A tryptophan on a β-strand marks the site we are looking at, with a second strand and several helices nearby. Our target is the AMP-binding enzyme C-terminal domain-containing protein from Aeromicrobium camelliae.

Here is the target: MPSSARCVAAMRTLASLSPTTSAARHSAVIVNTVVGRAVTNVYPREVEDVLLDHPLVREAAVVGLPDPTWVEAVTAVVVLSPGVEPDESVRDELTSHVAQRLAAYKKPRLVVFSETIPKTAVGKLDRKRLRADLESRAVTEA

And here is our starting minibinder, 75 residues long: PRIIDLADGEYSLRLMLRPLPDGGTMGSAVLYRDGEFMVQQLIEYDSRISERDMREIARLLFRRLVRDVEAAENQ

Modelled complex:
Amino acid sequence: MPSSARCVAAMRTLASLSPTTSAARHSAVIVNTVVGRAVTNVYPREVEDVLLDHPLVREAAVVGLPDPTWVEAVTAVVVLSPGVEPDESVRDELTSHVAQRLAAYKKPRLVVFSETIPKTAVGKLDRKRLRADLESRAVTEA
Amino acid sequence: PRIIDLADGEYSLRLMLRPLPDGGTMGSAVLYRDGEFMVQQLIEYDSRISERDMREIARLLFRRLVRDVEAAENQ
């Protein structure tokens, strides 16, 4: 068995280097003597689920848009409930909703309102097509 | 920023490392399954990262994130 004391010491060192005062989860990434601290992990599906719990949201899909700093900018595409107008107040409400239930650092970087979200032949959200549509709009608007 | 891409079966990973002004490194790793964004993990290091260590980090993250995604789907 690998030395338990060496592994425990490495994990304790990571925990003591910088206390995470937020609700952020830590996991060590250790390669040789290089020790990495996980800052955050974001699962698009958990952000979608939290958004779908909000009464203003009819549909939600979370995709990534290419980002030169983060690889992917976490992007929520939201179809609002009937009668709800897309504006900054609604955007702030949904962003706060995610931050409160998951953590501030898991909130999407972008929120895009749409009338529809594409579906596959079997009726599931087509996130690949949604991402492609968003990428096409970003290139055109640049 | 330095980038490494790994692929195995339906999964692929992109790891990007970016130097920080204080001498550290910020890493961003994204796992895809059949091109779909499955999870993003940010990692901070307090030093620069050698090319060899970057490859080992990418392999470790690839295996860990695949395991994590599959465990979450079995819930």

Every structure and outcome here is a computed prediction, untested by experiment. Each design edits the binder and is compared with the parent, the best design so far.

## Design 1

Following V30->T, the target is predicted to be bound far worse than by the parent. The binder's V30, on its third strand, rests against target V71 and E72; with threonine, the model cannot place the binder reliably. The shape is similar, so the likely cost is a hydroxyl where a methyl suits the surroundings.

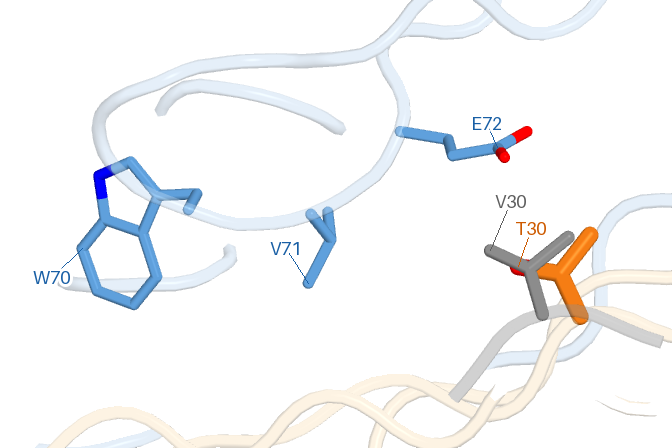
V30->T beside target W70, V71 and E72, with the old side chain gray, the new one orange and the target's residues blue. These views use one predicted model apiece and draw its polar contacts as dashes; the text goes by what most predictions agree on, which may be fewer bonds.

## Design 2

We class V30->P with E56->R as strongly affinity-reducing in the prediction. The parent's contacts, V30 with target V71 and E72 and helical E56 with target V31, give way to an uncertain pose. Proline lacks the backbone NH a strand needs, which makes it a suspect, though the charge reversal may contribute.

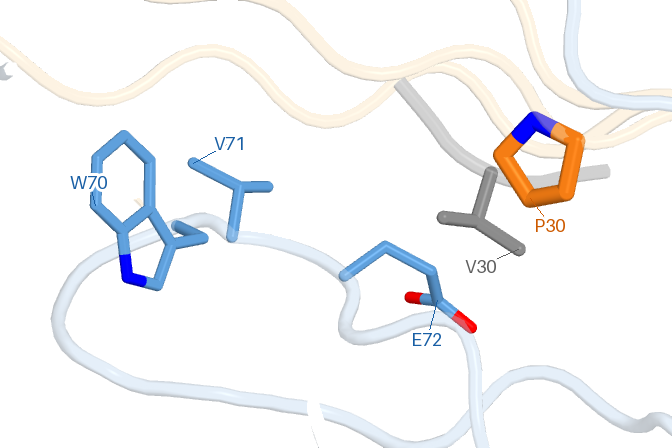
V30->P near target W70, V71 and E72.

## Design 3

The R18->L, Q41->N variant is expected to show far weaker binding than the parent. On the second strand, leucine only grazes target T69, where arginine lay snugly. On the fourth, asparagine gains a hydrogen bond to target N41, but the binder shifts and its L42 loses a backbone bond to target V39. Disturbed strand pairing may outweigh the gain.

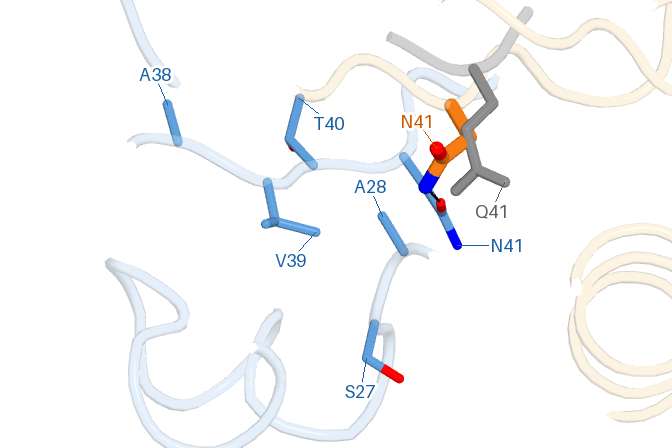
Q41->N with target A38, V39, T40 and N41.

## Design 4

Carrying E36->Q and I57->V, the modelled complex appears far less stable than the parent's. The binder's E36, on the fourth strand, forms salt bridges with target R45 and R127, and helical I57 touches target V31. Removing the charge or trimming the helix contact could each matter, and no dependable pose remains to tell us which.

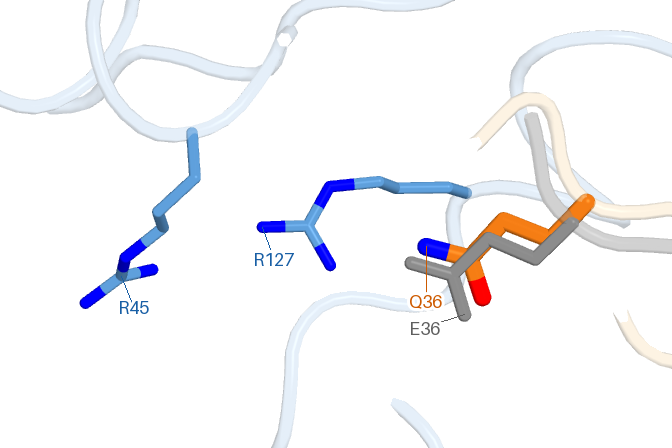
E36->Q near target R45 and R127.

## Design 5

After F37->V, we expect much poorer binding than the parent's. The phenylalanine reaches from the fourth strand into a pocket formed by target P44, V63, G64, E72 and V74. With valine the placement becomes uncertain, probably because this short, branched side chain cannot reach in.

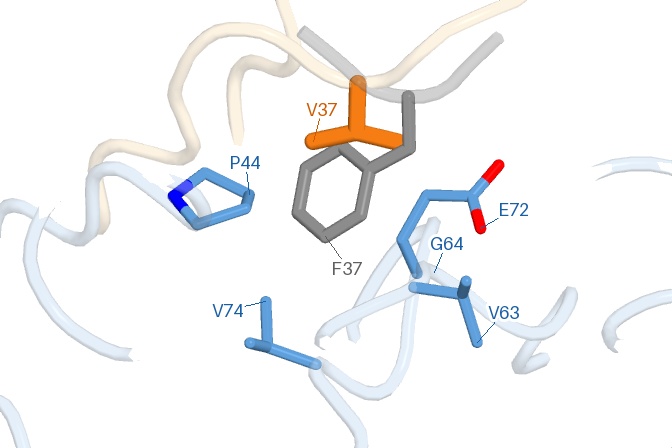
F37->V at target P44, V63, G64, E72 and V74.

## Design 6

Together, M16->I and V39->W count as sharply reducing predicted affinity. Isoleucine, on the second strand, keeps target V71 but loses P68 and T69. Tryptophan, on the fourth, keeps target Y43 and adds a hydrogen bond to N41, while the binder's D34 loses its backbone bond to target K128. Branching or bulk could be responsible; we cannot separate them.

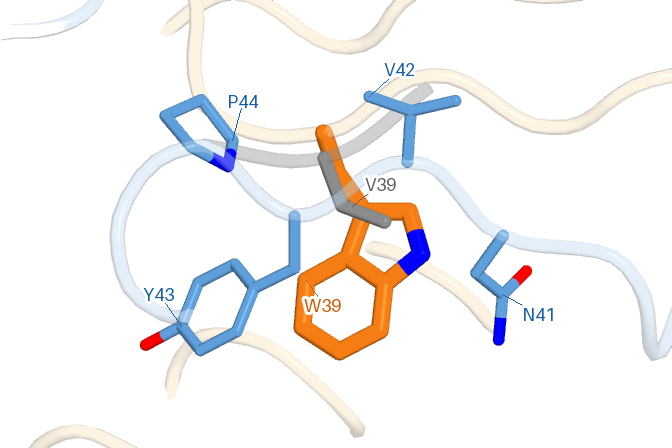
V39->W beside target N41, V42, Y43 and P44.

## Design 7

The F37->M variant is predicted to bind more strongly than the parent. Methionine retains target P44, G64 and E72 while giving up V63 and V74, and the binder's helix loses contacts with target V31 and N32. Those losses hardly explain a gain, but a long, flexible chain may settle into the pocket more easily than a rigid ring. We carry F37->M forward.

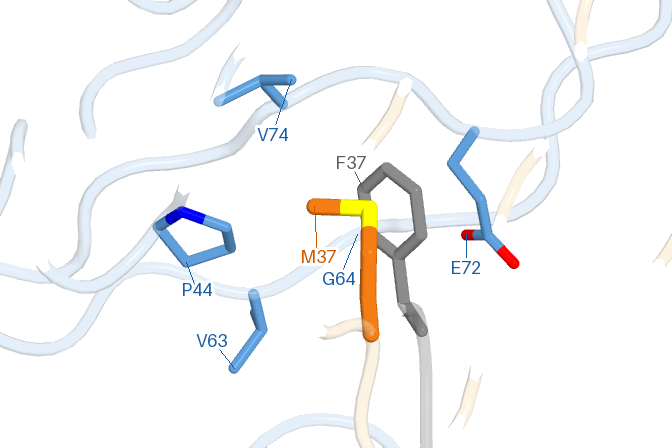
F37->M among target P44, V63, G64, E72 and V74.

## Design 8

With Q40->E and I57->L, the computed complex looks far less stable than the parent's. The binder's Q40 pairs its backbone with target V42 and hydrogen-bonds to the backbone of target W70 and E72, while I57 now meets target I30. The variant has no reliable pose. Glutamate cannot donate hydrogen bonds as the amide does and brings negative charge near target E72, a plausible cause, though the helix changes too.

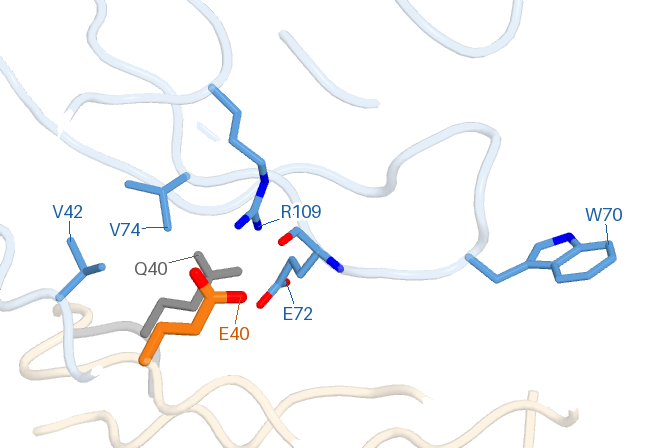
Q40->E near target V42, W70 and E72.

## Design 9

Following I43->L and L60->I, the target is expected to be bound far worse than by the parent. The binder's I43, on the fourth strand, lies against target G36 and R37; leucine merely brushes V35. Helix position 60 loses its faint touch on target I30, the binder shifts, and its Q41 loses a hydrogen bond to target N41. Each edit moves a branch point, perhaps unsuitably, since isoleucine favors strands and leucine helices.

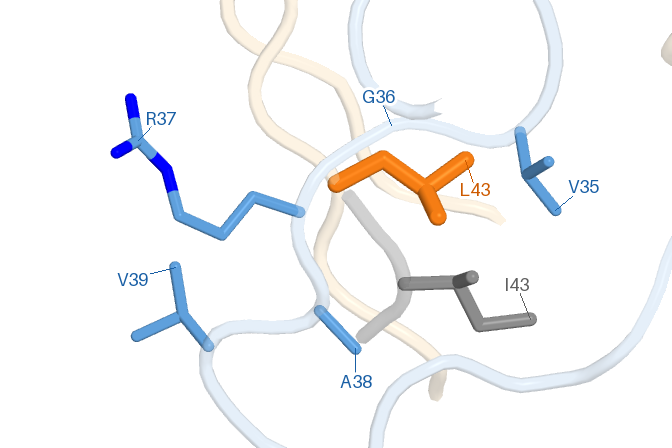
I43->L along target V35, G36 and R37.

## Design 10

The pair E56->A and V69->I is classed as neutral for predicted affinity. Both sit on the helix: position 56 trades a light touch on target V29 for one on V31, and isoleucine fits more closely against target Y43. These contacts seem peripheral, and we keep the parent.

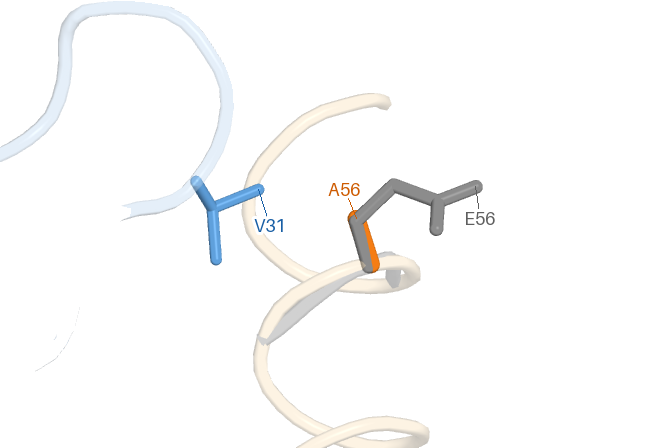
E56->A near target V31, with the old binder laid onto the new pose.

## Design 11

The E36->N, E56->R variant is expected to bind more weakly than the parent. The binder's E36 leans on target R127, whereas the shorter, neutral asparagine only skims R127 and K128. Arginine at 56 just brushes target V31. Losing an acid beside basic residues is a reasonable explanation, consistent with design 4, but neither design isolates it.

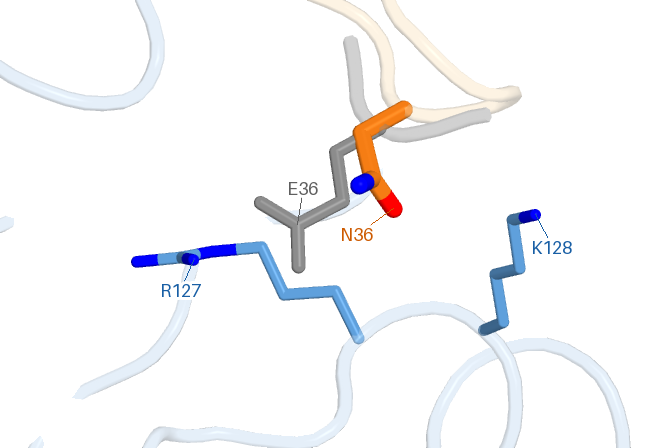
E36->N beside target R127 and K128.

## Design 12

Carrying D22->L, the predicted complex appears about as stable as the parent's. Neither side chain makes lasting contact with the target from this loop, which probably explains why so different a chemistry matters so little. The parent stays.

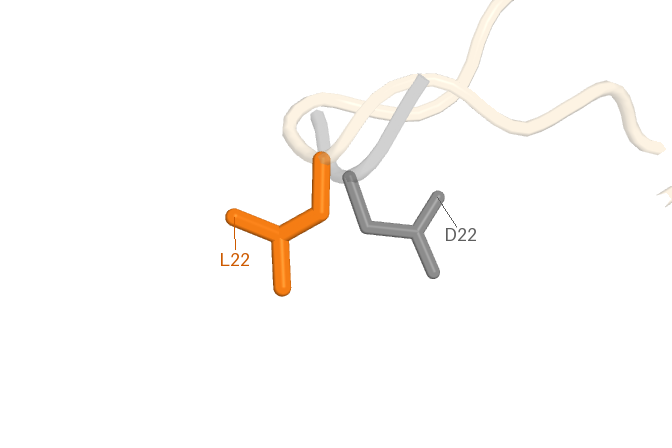
D22->L with the old binder laid onto the new pose and no target residue close enough to draw.

## Design 13

After R18->E and P21->R, predicted binding falls far below the parent's. The binder's R18 lies against target T69 and hydrogen-bonds to its backbone; glutamate hardly reaches it and cannot donate that bond. Loop position 21 stays clear of the target either way. As in design 3, losing the arginine looks costly, although removing proline could also unsettle the loop.

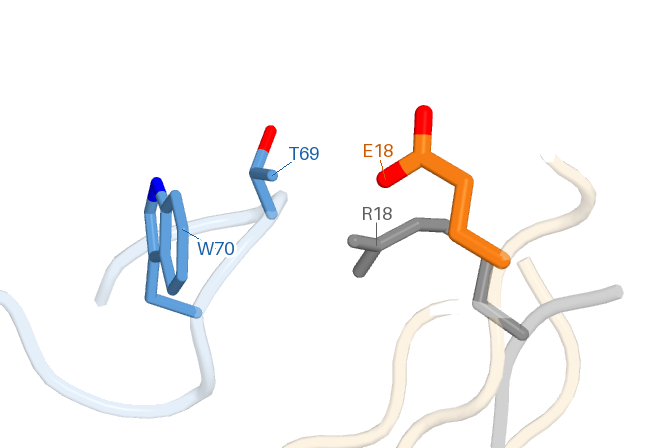
R18->E near target T69 and W70.

## Design 14

The prediction classes Q41->E with L42->I as affinity-enhancing. Glutamate gives up the hydrogen bond to target N41 but stays against it and adds A38. Isoleucine preserves the backbone bonds to target V39 and T40, and now nestles against both as well as W70. A β-branched residue may steady this paired strand, though the credit belongs to the pair. Both edits go forward.

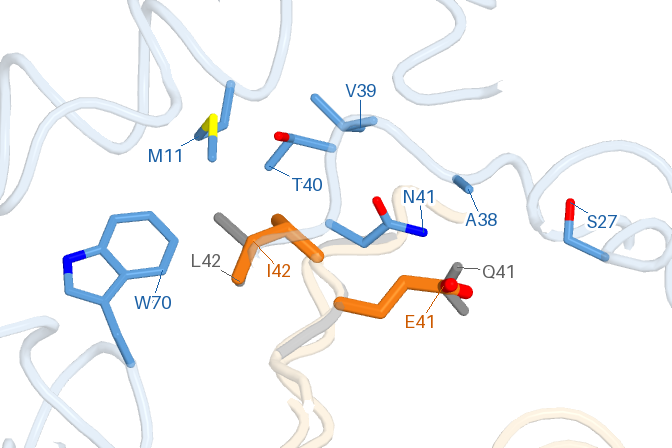
L42->I and Q41->E with target A38, V39, T40, N41 and W70, the old binder laid onto the new pose.

## Design 15

The M16->L, L60->Y variant is predicted to bind more tightly than the parent. Leucine keeps target V71 and lets go of P68, whose backbone now accepts a hydrogen bond from the binder's R18. Tyrosine reaches from the helix to target V34, where leucine had no lasting contact. Either could supply the gain, and we keep both.

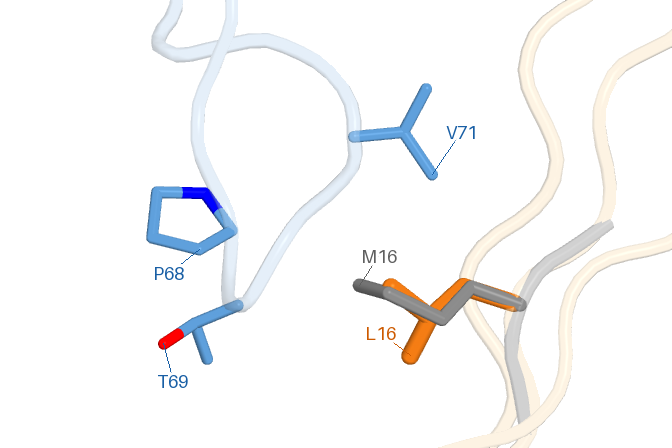
M16->L by target P68, T69 and V71, with the old binder laid onto the new pose.

## Design 16

With D68->E, the modelled complex looks as stable as the parent's. Both acids only graze target Y43 from the helix, so the extra length seems to offer little, even though the binder's M37 picks up target V63. The parent is unchanged.

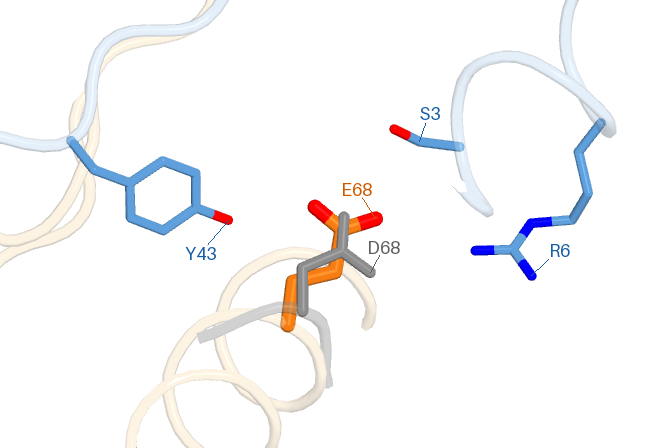
D68->E near target S3, R6 and Y43.

## Design 17

Following Y45->F and Y60->D, the target is predicted to be bound about as well as by the parent. Phenylalanine, on the fourth strand, keeps target V34 and G36 and adds V29. Aspartate leaves target V34, and the binder's E44 loses its salt bridge to target R37. Gains may offset losses, or neither tyrosine may be essential. We stay with the parent.

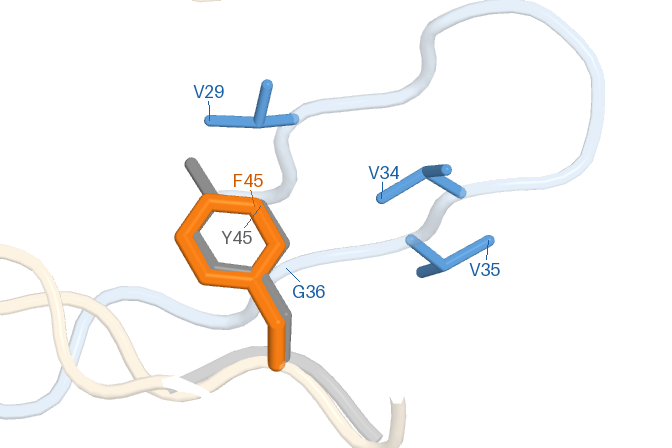
Y45->F with target V29, V34, V35 and G36, the old binder laid onto the new pose.

## Design 18

We class M37->W with Y45->F as strongly lowering predicted affinity. Tryptophan reaches target V42, V62, V63 and V74, but loses E72, and the binder shifts. Phenylalanine makes the same contacts as in design 17, where it is tolerated, so the likelier problem is a ring too large for the pocket.

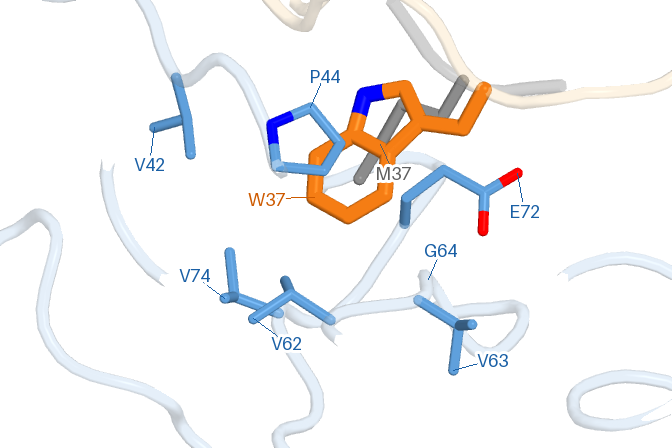
M37->W among target V42, P44, V62, V63, G64, E72 and V74.

## What the target wants

The best overall is design 15, carrying M16->L, F37->M, Q41->E, L42->I and L60->Y. It has a confidently modelled interface and is predicted to bind far better than the start.

Its sequence is: PRIIDLADGEYSLRLLLRPLPDGGTMGSAVLYRDGEMMVQEIIEYDSRISERDMREIARYLFRRLVRDVEAAENQ

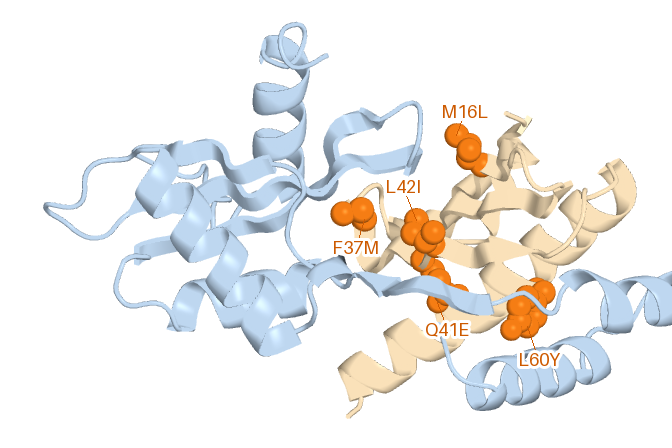
The final complex, with the target pale blue, the binder pale orange and side chains that differ from the start as orange spheres.

The predictions favor a binder whose fourth strand pairs with the target's backbone from R37 to V42, through binder positions 40, 42 and 44. Along that strand, they favor glutamine at 40 to donate hydrogen bonds, glutamate at 41 together with isoleucine at 42 beside target W70, and isoleucine at 43. Binder position 37 seems to need a long, flexible hydrophobic chain for the pocket at target P44, G64 and E72: methionine beats phenylalanine, while valine appears too short and tryptophan too bulky.

Around this core, the favored binder has nonpolar L16 and V30 against target V71, R18 donating to the backbone of the target's P68–T69 loop, an acid at 36 by target R127, and an aromatic ring at 45 over target V34. Several of these preferences rest on paired edits and remain inferences. Binder positions 22 and 68 tolerate the changes tried.

The predictions argue against threonine or proline at binder position 30, against giving up the binder's R18, E36 or Q40, and against added contacts that come with a displaced binder.